# Reading a nanobody interface on L-threonylcarbamoyladenylate synthase

The target, L-threonylcarbamoyladenylate synthase from Euryarchaeota (possibly one domain of it): MKISVSITEAVDLLKHGDVVVYPTETVYGLGCDIYSKNAVKKIYEIKKRPSDKPLSIAVADFDTIEDLAFIPNRDILRILLSRPITVVLKKKRSVPDYITGNSNKIGIRLPQHPIAYDLIKNFGSPITSTSANISGGAPPKSIDQVMLDIPFIDGGVVSGIPSTVVDLIDKKIIRSGIDDDFVMNILKDFMRKI

The starting binder, a nanobody of 122 residues: QVQLQESGGGLVQAGDSLRLSCTTSGSISDIRSMGWFRQAPGEEREFGASILRDGFTNYADSVKGRFTISRDNAKNTVYLQMNSLKAEDTAVYYCAASKGFLSSRASKYDYWGQGTQVTVSS

Predicted complex (target, then binder):
């Protein structure tokens, strides 16, 4: 049975190695403490996701990214993360290997939704950023579309259009989504700069 | 409201080992991470290692493989085992604690000890 929780209750769940459903400006996400190996294992089991497919992470502030990843261009990263865009960077050792498998890359999101921001800010640590559905299914834009029996924060109806995923290491779009034209223009400028 | 006390510093020769301890007391229930930083004369405070309450660790490249951070939660103590010491390891070693996740940046640590001197002679 799906249970509605407050942000405070969701923070307590995260601190105890549990999983929560939370709204973003794109889709509903499935979050846990990235430093809880057992909680991350629950995410893969819930989603029926292959263990070699990496998860992305969500942060509440830009400066936290300096501890998690190498930033090739701070101005471009700040511009991209002002939008609902997932940016792939070279990870630092502070990102556990079980998040990224054999990859040296990490996808990072700075959610614009006030509930997601407050959840991550009050928890004080990064959380997983993945859609709240079984792999291959449609990402949910409302709680009614979340088929998972997981505690949730109800943020109403969100856009339902997944984030664009851009790789700043290889300078290419990995997945088109919201604002992909804007991302393409930023990438062209980044590749052309002198 | 949180007190950190380092111990175990001293004078050793290159190649020796040394174990530093940092005991926490006070209102420690909210502390999620602890770290060791070091400062040589005339230098900025440099990250050495950090550890989360659940045991996840991070190391600076300069000490990885030689230094090991560990914790004993029952004793509220974090250790830094320093092996194969070099003259460039000479510094004051500071223990630090944070309510947040582990960080290599000193500005992210809320509480600091007074430091313990480690001197490595040739």

Residues are numbered sequentially along each chain, not by an antibody numbering scheme.

The site on the target includes an acidic helical stretch bearing Asp63, Thr64, Glu66, Asp67 and Leu68. Around it are loops that supply Asp33 and Tyr35, Arg93, Ser94 and Pro96, and the run from Gly124 to Pro126.

In the starting binder, CDR1 offers Arg32, which forms a salt bridge with target Asp33. From CDR2, Leu52 and Phe56 rest against target Tyr35. In CDR3, Phe101 lies among target Tyr35, Thr64, Asp67, Ser125 and Pro126, while Ser103, Ser104 and Arg105 all make polar contacts with target Asp67.

The structures and binding effects described here may be plausible, but all are computed and none is measured. Each mutant carries one swap and is compared with the incumbent, the best design up to that point.

## The CDR2 and CDR3 loops

The first mutant has arginine in place of the binder's Asn58, and it scores far below the starting design. This CDR2 asparagine only grazes target Arg93 and Ser94. With arginine there, the complex cannot be modelled reliably, so there are no new contacts to read. A long, positive side chain near target Arg93 could be unwelcome, but that is conjecture.

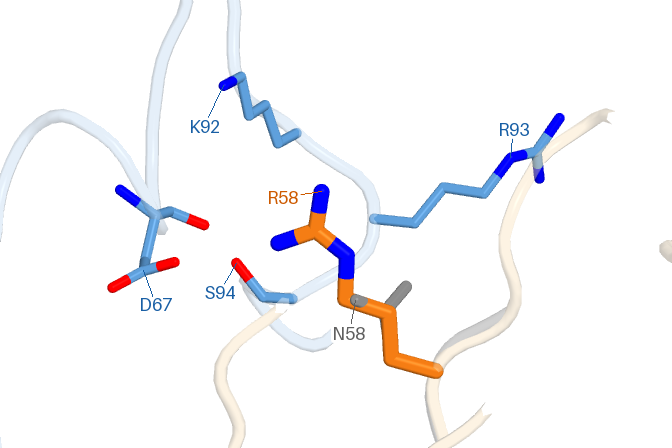
Arginine (orange) in place of Asn58 (gray), with the mutant laid onto the earlier design's pose and target Asp67, Lys92, Arg93 and Ser94 in blue. Throughout, dashed lines are the polar contacts of just the one model drawn; the text goes by what most predictions agree on, which may be fewer bonds.

Tyrosine in place of Ser103, in CDR3, scores above the incumbent. The serine hydrogen-bonds to target Asp67, whereas the longer tyrosine reaches the backbone of target Gly124. Other contacts shift too. Binder Asn58 now hydrogen-bonds to Asp67, and binder Phe101 extends its packing to target Leu68. Binder Phe56 leaves target Ser94, and framework Lys64 moves away from target Arg93, ending a close approach of positive charges. The gain may therefore come from a reseating of the binder as much as from the new bond. Tyr103 is carried forward.

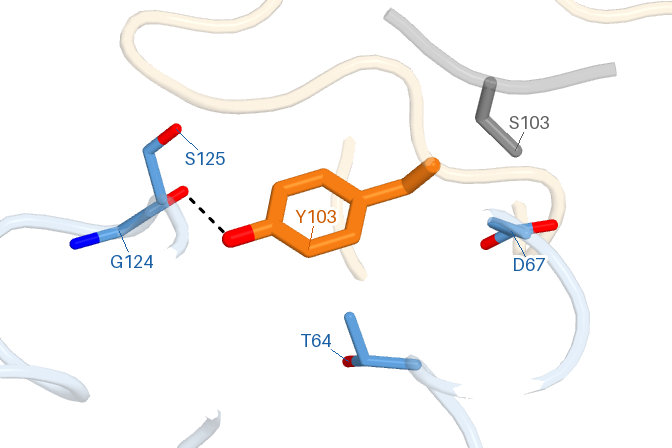
Tyrosine in place of Ser103, with target Thr64, Asp67, Gly124 and Ser125.

With threonine in place of the new Tyr103, the design scores far below the incumbent. Threonine hydrogen-bonds to target Asp67, much as serine did, and the link to Gly124 disappears. Binder Phe101 loses target Leu68, and salt bridges the incumbent has acquired, from binder Arg105 to target Asp63 and from binder Lys108 to target Asp61, also break. A small hydroxyl side chain seems unable to hold CDR3 as the ring does.

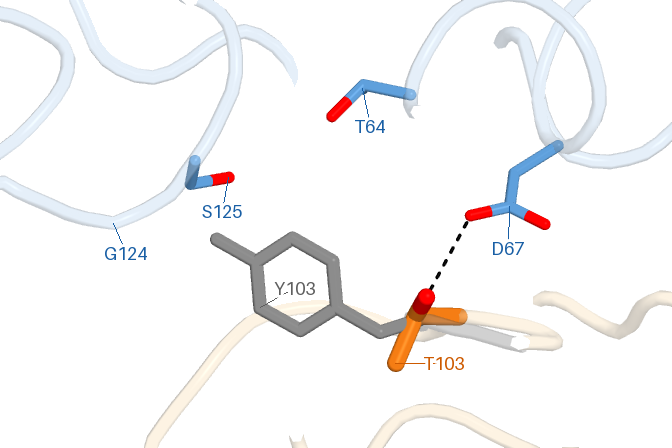
Threonine in place of Tyr103, with target Thr64, Asp67, Gly124 and Ser125.

Back in CDR2, glutamate in place of Asp54 lifts the score above the incumbent's. Aspartate makes only glancing contact with target Tyr35. Glutamate, one methylene longer, brings its negative charge near target Asp33, which would ordinarily be a cost. These contacts do not explain the gain. Glu54 joins Tyr103 in the incumbent.

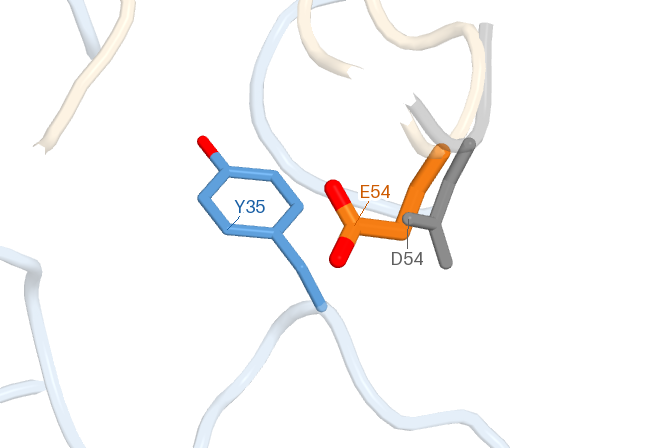
Glutamate in place of Asp54, with target Tyr35.

## The acidic helix and its surroundings

The mutant with threonine in place of CDR3's Ser104 scores far below the incumbent. Serine hydrogen-bonds to target Glu66 and Asp67, and its backbone also bonds to Asp67. Threonine keeps the bonds to Asp67 and presses against that residue, but gives up Glu66. Binder Asn58 loses its own bond to Asp67, and binder Arg105 turns from target Glu66 toward Asp61 and Thr64. The likely reading is that this spot is tight enough for one extra methyl group to disturb the surrounding polar network.

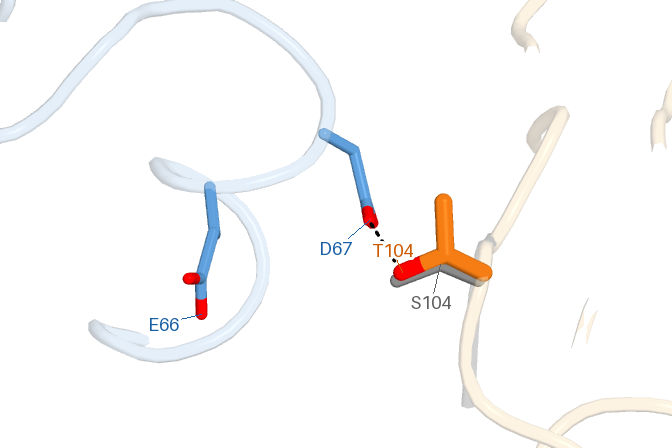
Threonine in place of Ser104, with target Glu66 and Asp67.

Next door, lysine in place of Arg105 scores about level with the incumbent. Arginine lies against target Asp63 and forms salt bridges with both Asp63 and Glu66, though it also approaches the positive target Arg74. Lysine keeps the packing and the salt bridge at Asp63, and sheds both the attraction to Glu66 and the repulsion from Arg74. Those changes may roughly cancel. Arg105 stays.

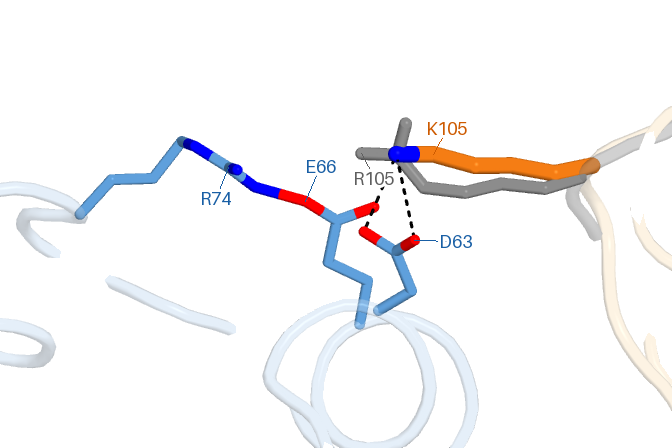
Lysine in place of Arg105, with target Asp63, Glu66 and Arg74.

Isoleucine in place of Leu102, also in CDR3, leaves the score essentially unchanged. Both side chains lean on target Ser94. They are equal in size and differ in where they branch, a distinction this contact apparently ignores. The incumbent keeps its leucine.

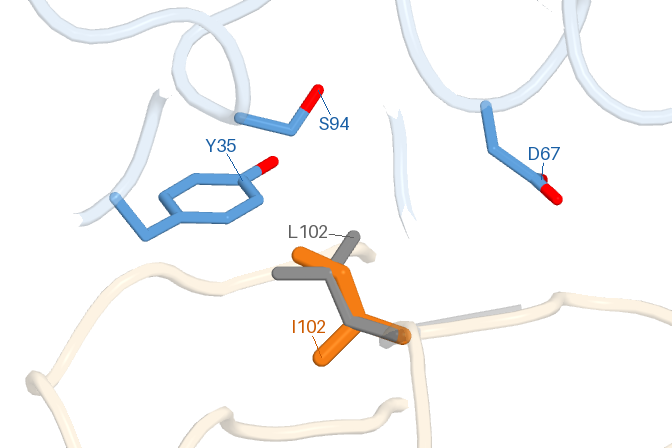
Isoleucine in place of Leu102, with target Tyr35, Asp67 and Ser94.

Arginine in place of Asn58, tried now alongside Tyr103 and Glu54, scores far below the incumbent. This time there is a pose to inspect. Asparagine hydrogen-bonds to target Asp67. Arginine lies along Asp67, forms a salt bridge with it and bonds to the backbone of target Glu66, but it also comes close to the positive target Lys92. Binder Arg105 again abandons Glu66 for Asp61 and Thr64. Bulk and charge near the target's basic loop could account for both results at position 58. A new salt bridge does not guarantee a better prediction.

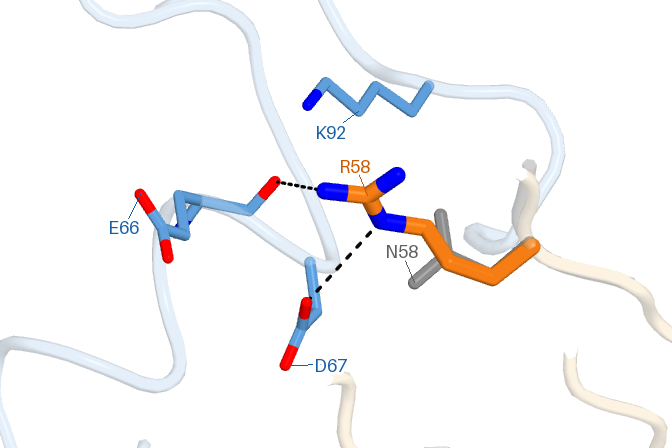
Arginine in place of Asn58, with target Glu66, Asp67 and Lys92.

## Around target Asp33 and Tyr35

In CDR1, proline in place of Arg32 drops the score far below the incumbent's. Arginine forms a salt bridge with target Asp33, while proline makes no lasting contact with the target. Proline also restricts the backbone and lacks an amide hydrogen, so the loss may reflect loop shape as well as the missing charge.

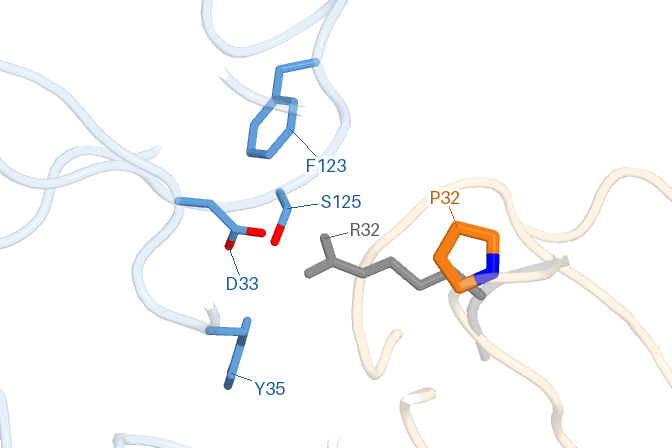
Proline in place of Arg32, with target Asp33, Tyr35, Phe123 and Ser125.

A mutant carrying proline in place of CDR2's Leu52 scores far below the incumbent. Leucine sits against target Tyr35, and the proline version yields no trustworthy docked arrangement. Without new contacts to examine, we can only suspect that proline distorts the backbone supporting binder Glu54 and Phe56.

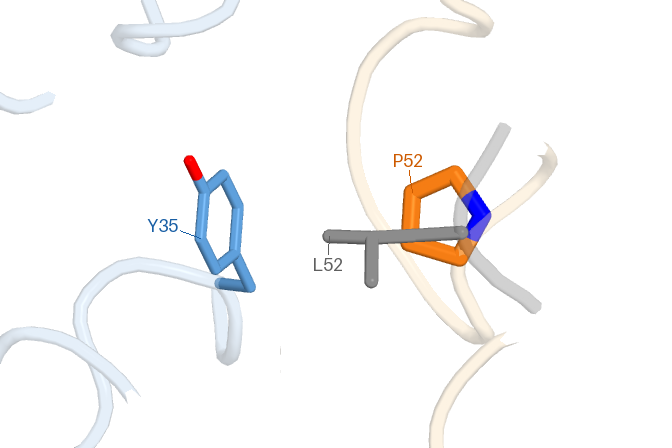
Proline in place of Leu52, with target Tyr35.

Lysine in place of Arg32 scores below the incumbent, though by less than proline at that position. The positive charge remains, yet the salt bridge with target Asp33 dwindles to a faint contact. Arginine's longer reach and broad guanidinium group probably matter here. Compare binder position 105, where the same exchange keeps a salt bridge and makes little difference.

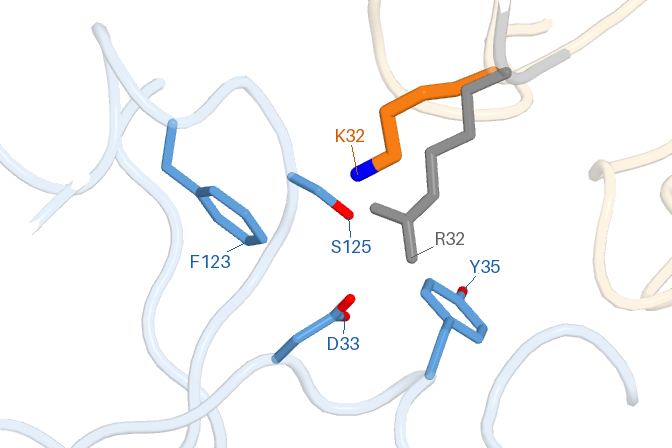
Lysine in place of Arg32, with target Asp33, Tyr35, Phe123 and Ser125.

## CDR3 between target Gly124 and Asp67

Methionine in place of the binder's Gly100 scores on a par with the incumbent. Glycine scarcely meets target Gly124, and methionine settles against it. In exchange, binder Phe101 loses a backbone-to-backbone hydrogen bond with that same glycine. Added packing seems to be offset by a poorer main-chain fit, and Gly100 is retained.

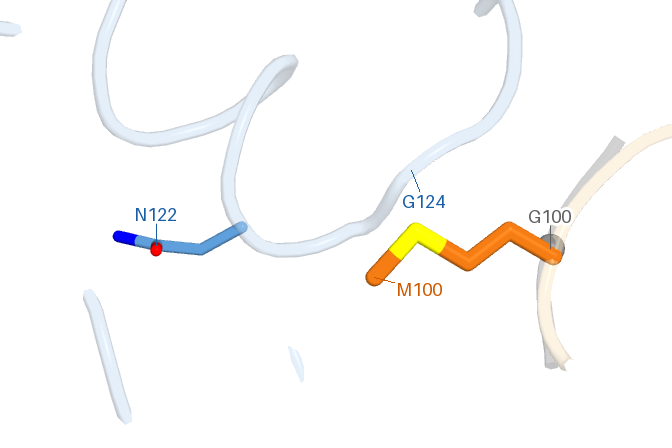
Methionine in place of Gly100, with target Asn122 and Gly124.

With phenylalanine in place of Tyr103, the score is much the same as the incumbent's. Removing the hydroxyl removes the hydrogen bond to the backbone of target Gly124, leaving a ring that just brushes target Thr64, Asp67 and Gly124. That bond is evidently dispensable. Since serine and threonine both do worse than tyrosine, the useful feature is probably aromatic bulk, perhaps through its effect on how the loop sits. Tyr103 remains.

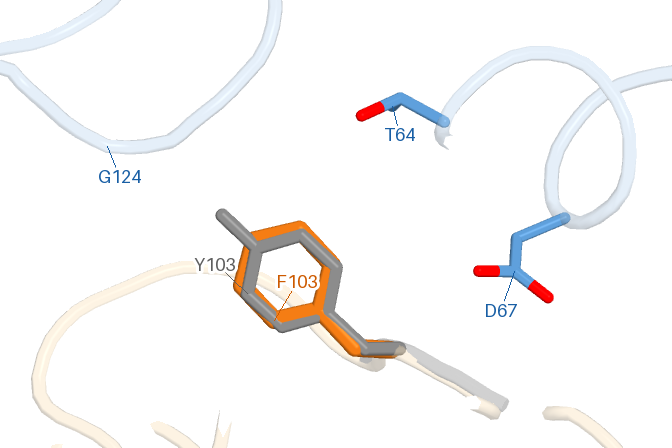
Phenylalanine in place of Tyr103, with target Thr64, Asp67 and Gly124.

Arginine in place of Ser104 lands far below the incumbent. Serine's hydrogen bonds to target Glu66 and Asp67 give way to packing and a salt bridge at Asp67, with the new charge close to target Lys92. As with threonine, binder Asn58 loses Asp67 and binder Arg105 shifts from target Glu66 to Asp61. Threonine is uncharged, so crowding is a better common explanation than repulsion.

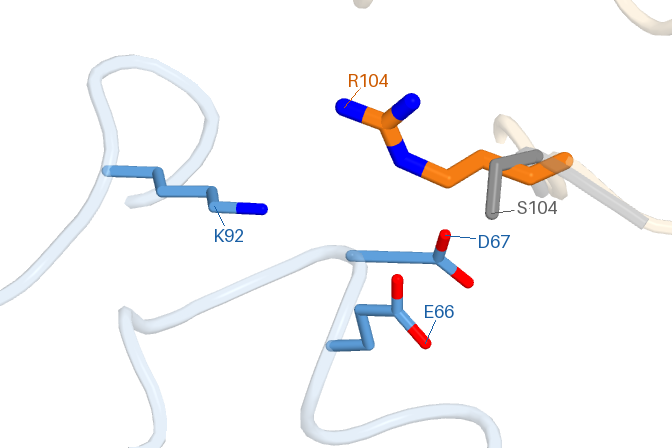
Arginine in place of Ser104, with target Glu66, Asp67 and Lys92.

## CDR2 over target Tyr35

Putting leucine in place of Phe56 gives a score far below the incumbent's. Both side chains contact target Tyr35 and Pro96, so the identity of the partners does not explain the drop. A flat aromatic ring may cover the tyrosine and proline rings more fully than a smaller, branched chain can.

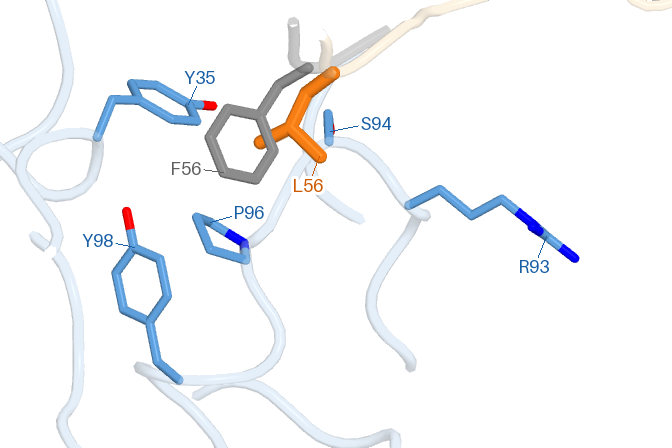
Leucine in place of Phe56, with target Tyr35, Arg93, Ser94, Pro96 and Tyr98.

Asparagine in place of Leu52 scores above the incumbent. Leucine's packing against target Tyr35 fades to a light touch, and binder Leu102 loses its contact with target Ser94. Lost contacts offer no clear reason for a gain, though a polar side chain might suit the CDR2 loop itself. The result does suggest that proline's trouble here goes beyond the loss of leucine's packing. Asn52 is carried forward.

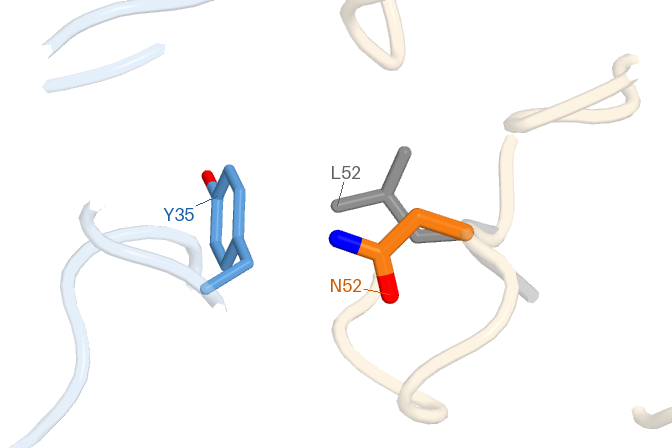
Asparagine in place of Leu52, with target Tyr35.

## The whole interface

The best design combines Asn52, Glu54 and Tyr103. It scores far above the starting nanobody, and its interface is predicted with confidence.

Its sequence is: QVQLQESGGGLVQAGDSLRLSCTTSGSISDIRSMGWFRQAPGEEREFGASINREGFTNYADSVKGRFTISRDNAKNTVYLQMNSLKAEDTAVYYCAASKGFLYSRASKYDYWGQGTQVTVSS

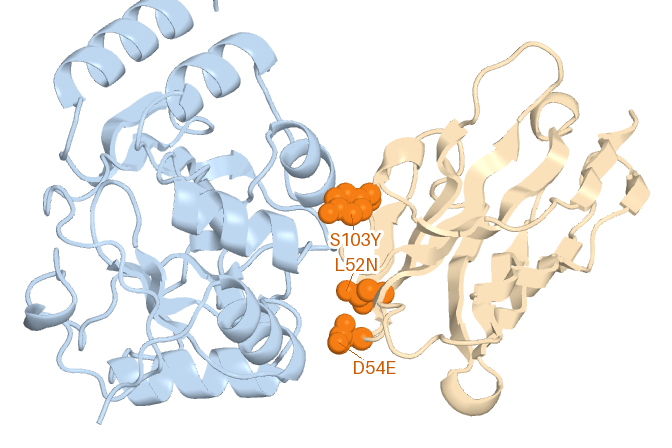
The whole final complex, with the target in pale blue, the binder in pale orange and the side chains that differ from the start as orange spheres.

In this model binder Glu54 rests against target Tyr35 while staying near Asp33. Binder Arg32 hydrogen-bonds to the backbone of target Lys15, so its earlier salt bridge with Asp33 is not a fixed feature.

The predictions favor an aromatic core. Binder Phe56 covers target Tyr35 and Pro96, where leucine is a poor substitute. Binder Phe101, never itself varied, spans target Tyr35, Thr64, Asp67, Leu68, Ser125 and Pro126 and makes a backbone hydrogen bond to Gly124. Binder position 103 does best with a ring, either tyrosine or phenylalanine.

At target Asp67, the predictions favor compact hydrogen-bonding partners, namely binder Asn58 and Ser104. Positive charge fits farther along the acidic patch, with arginine or lysine at binder position 105 facing target Asp63, and binder Lys108 paired with target Asp61. Elsewhere on the binder, they prefer arginine at 32, asparagine at 52 and glutamate at 54, while tolerating methionine at 100 and isoleucine at 102.

The swaps they disfavor are proline at 32 or 52, lysine at 32, a small hydroxyl side chain at 103, threonine at 104, and arginine at 58 or 104, even where it makes a salt bridge with the target's Asp67.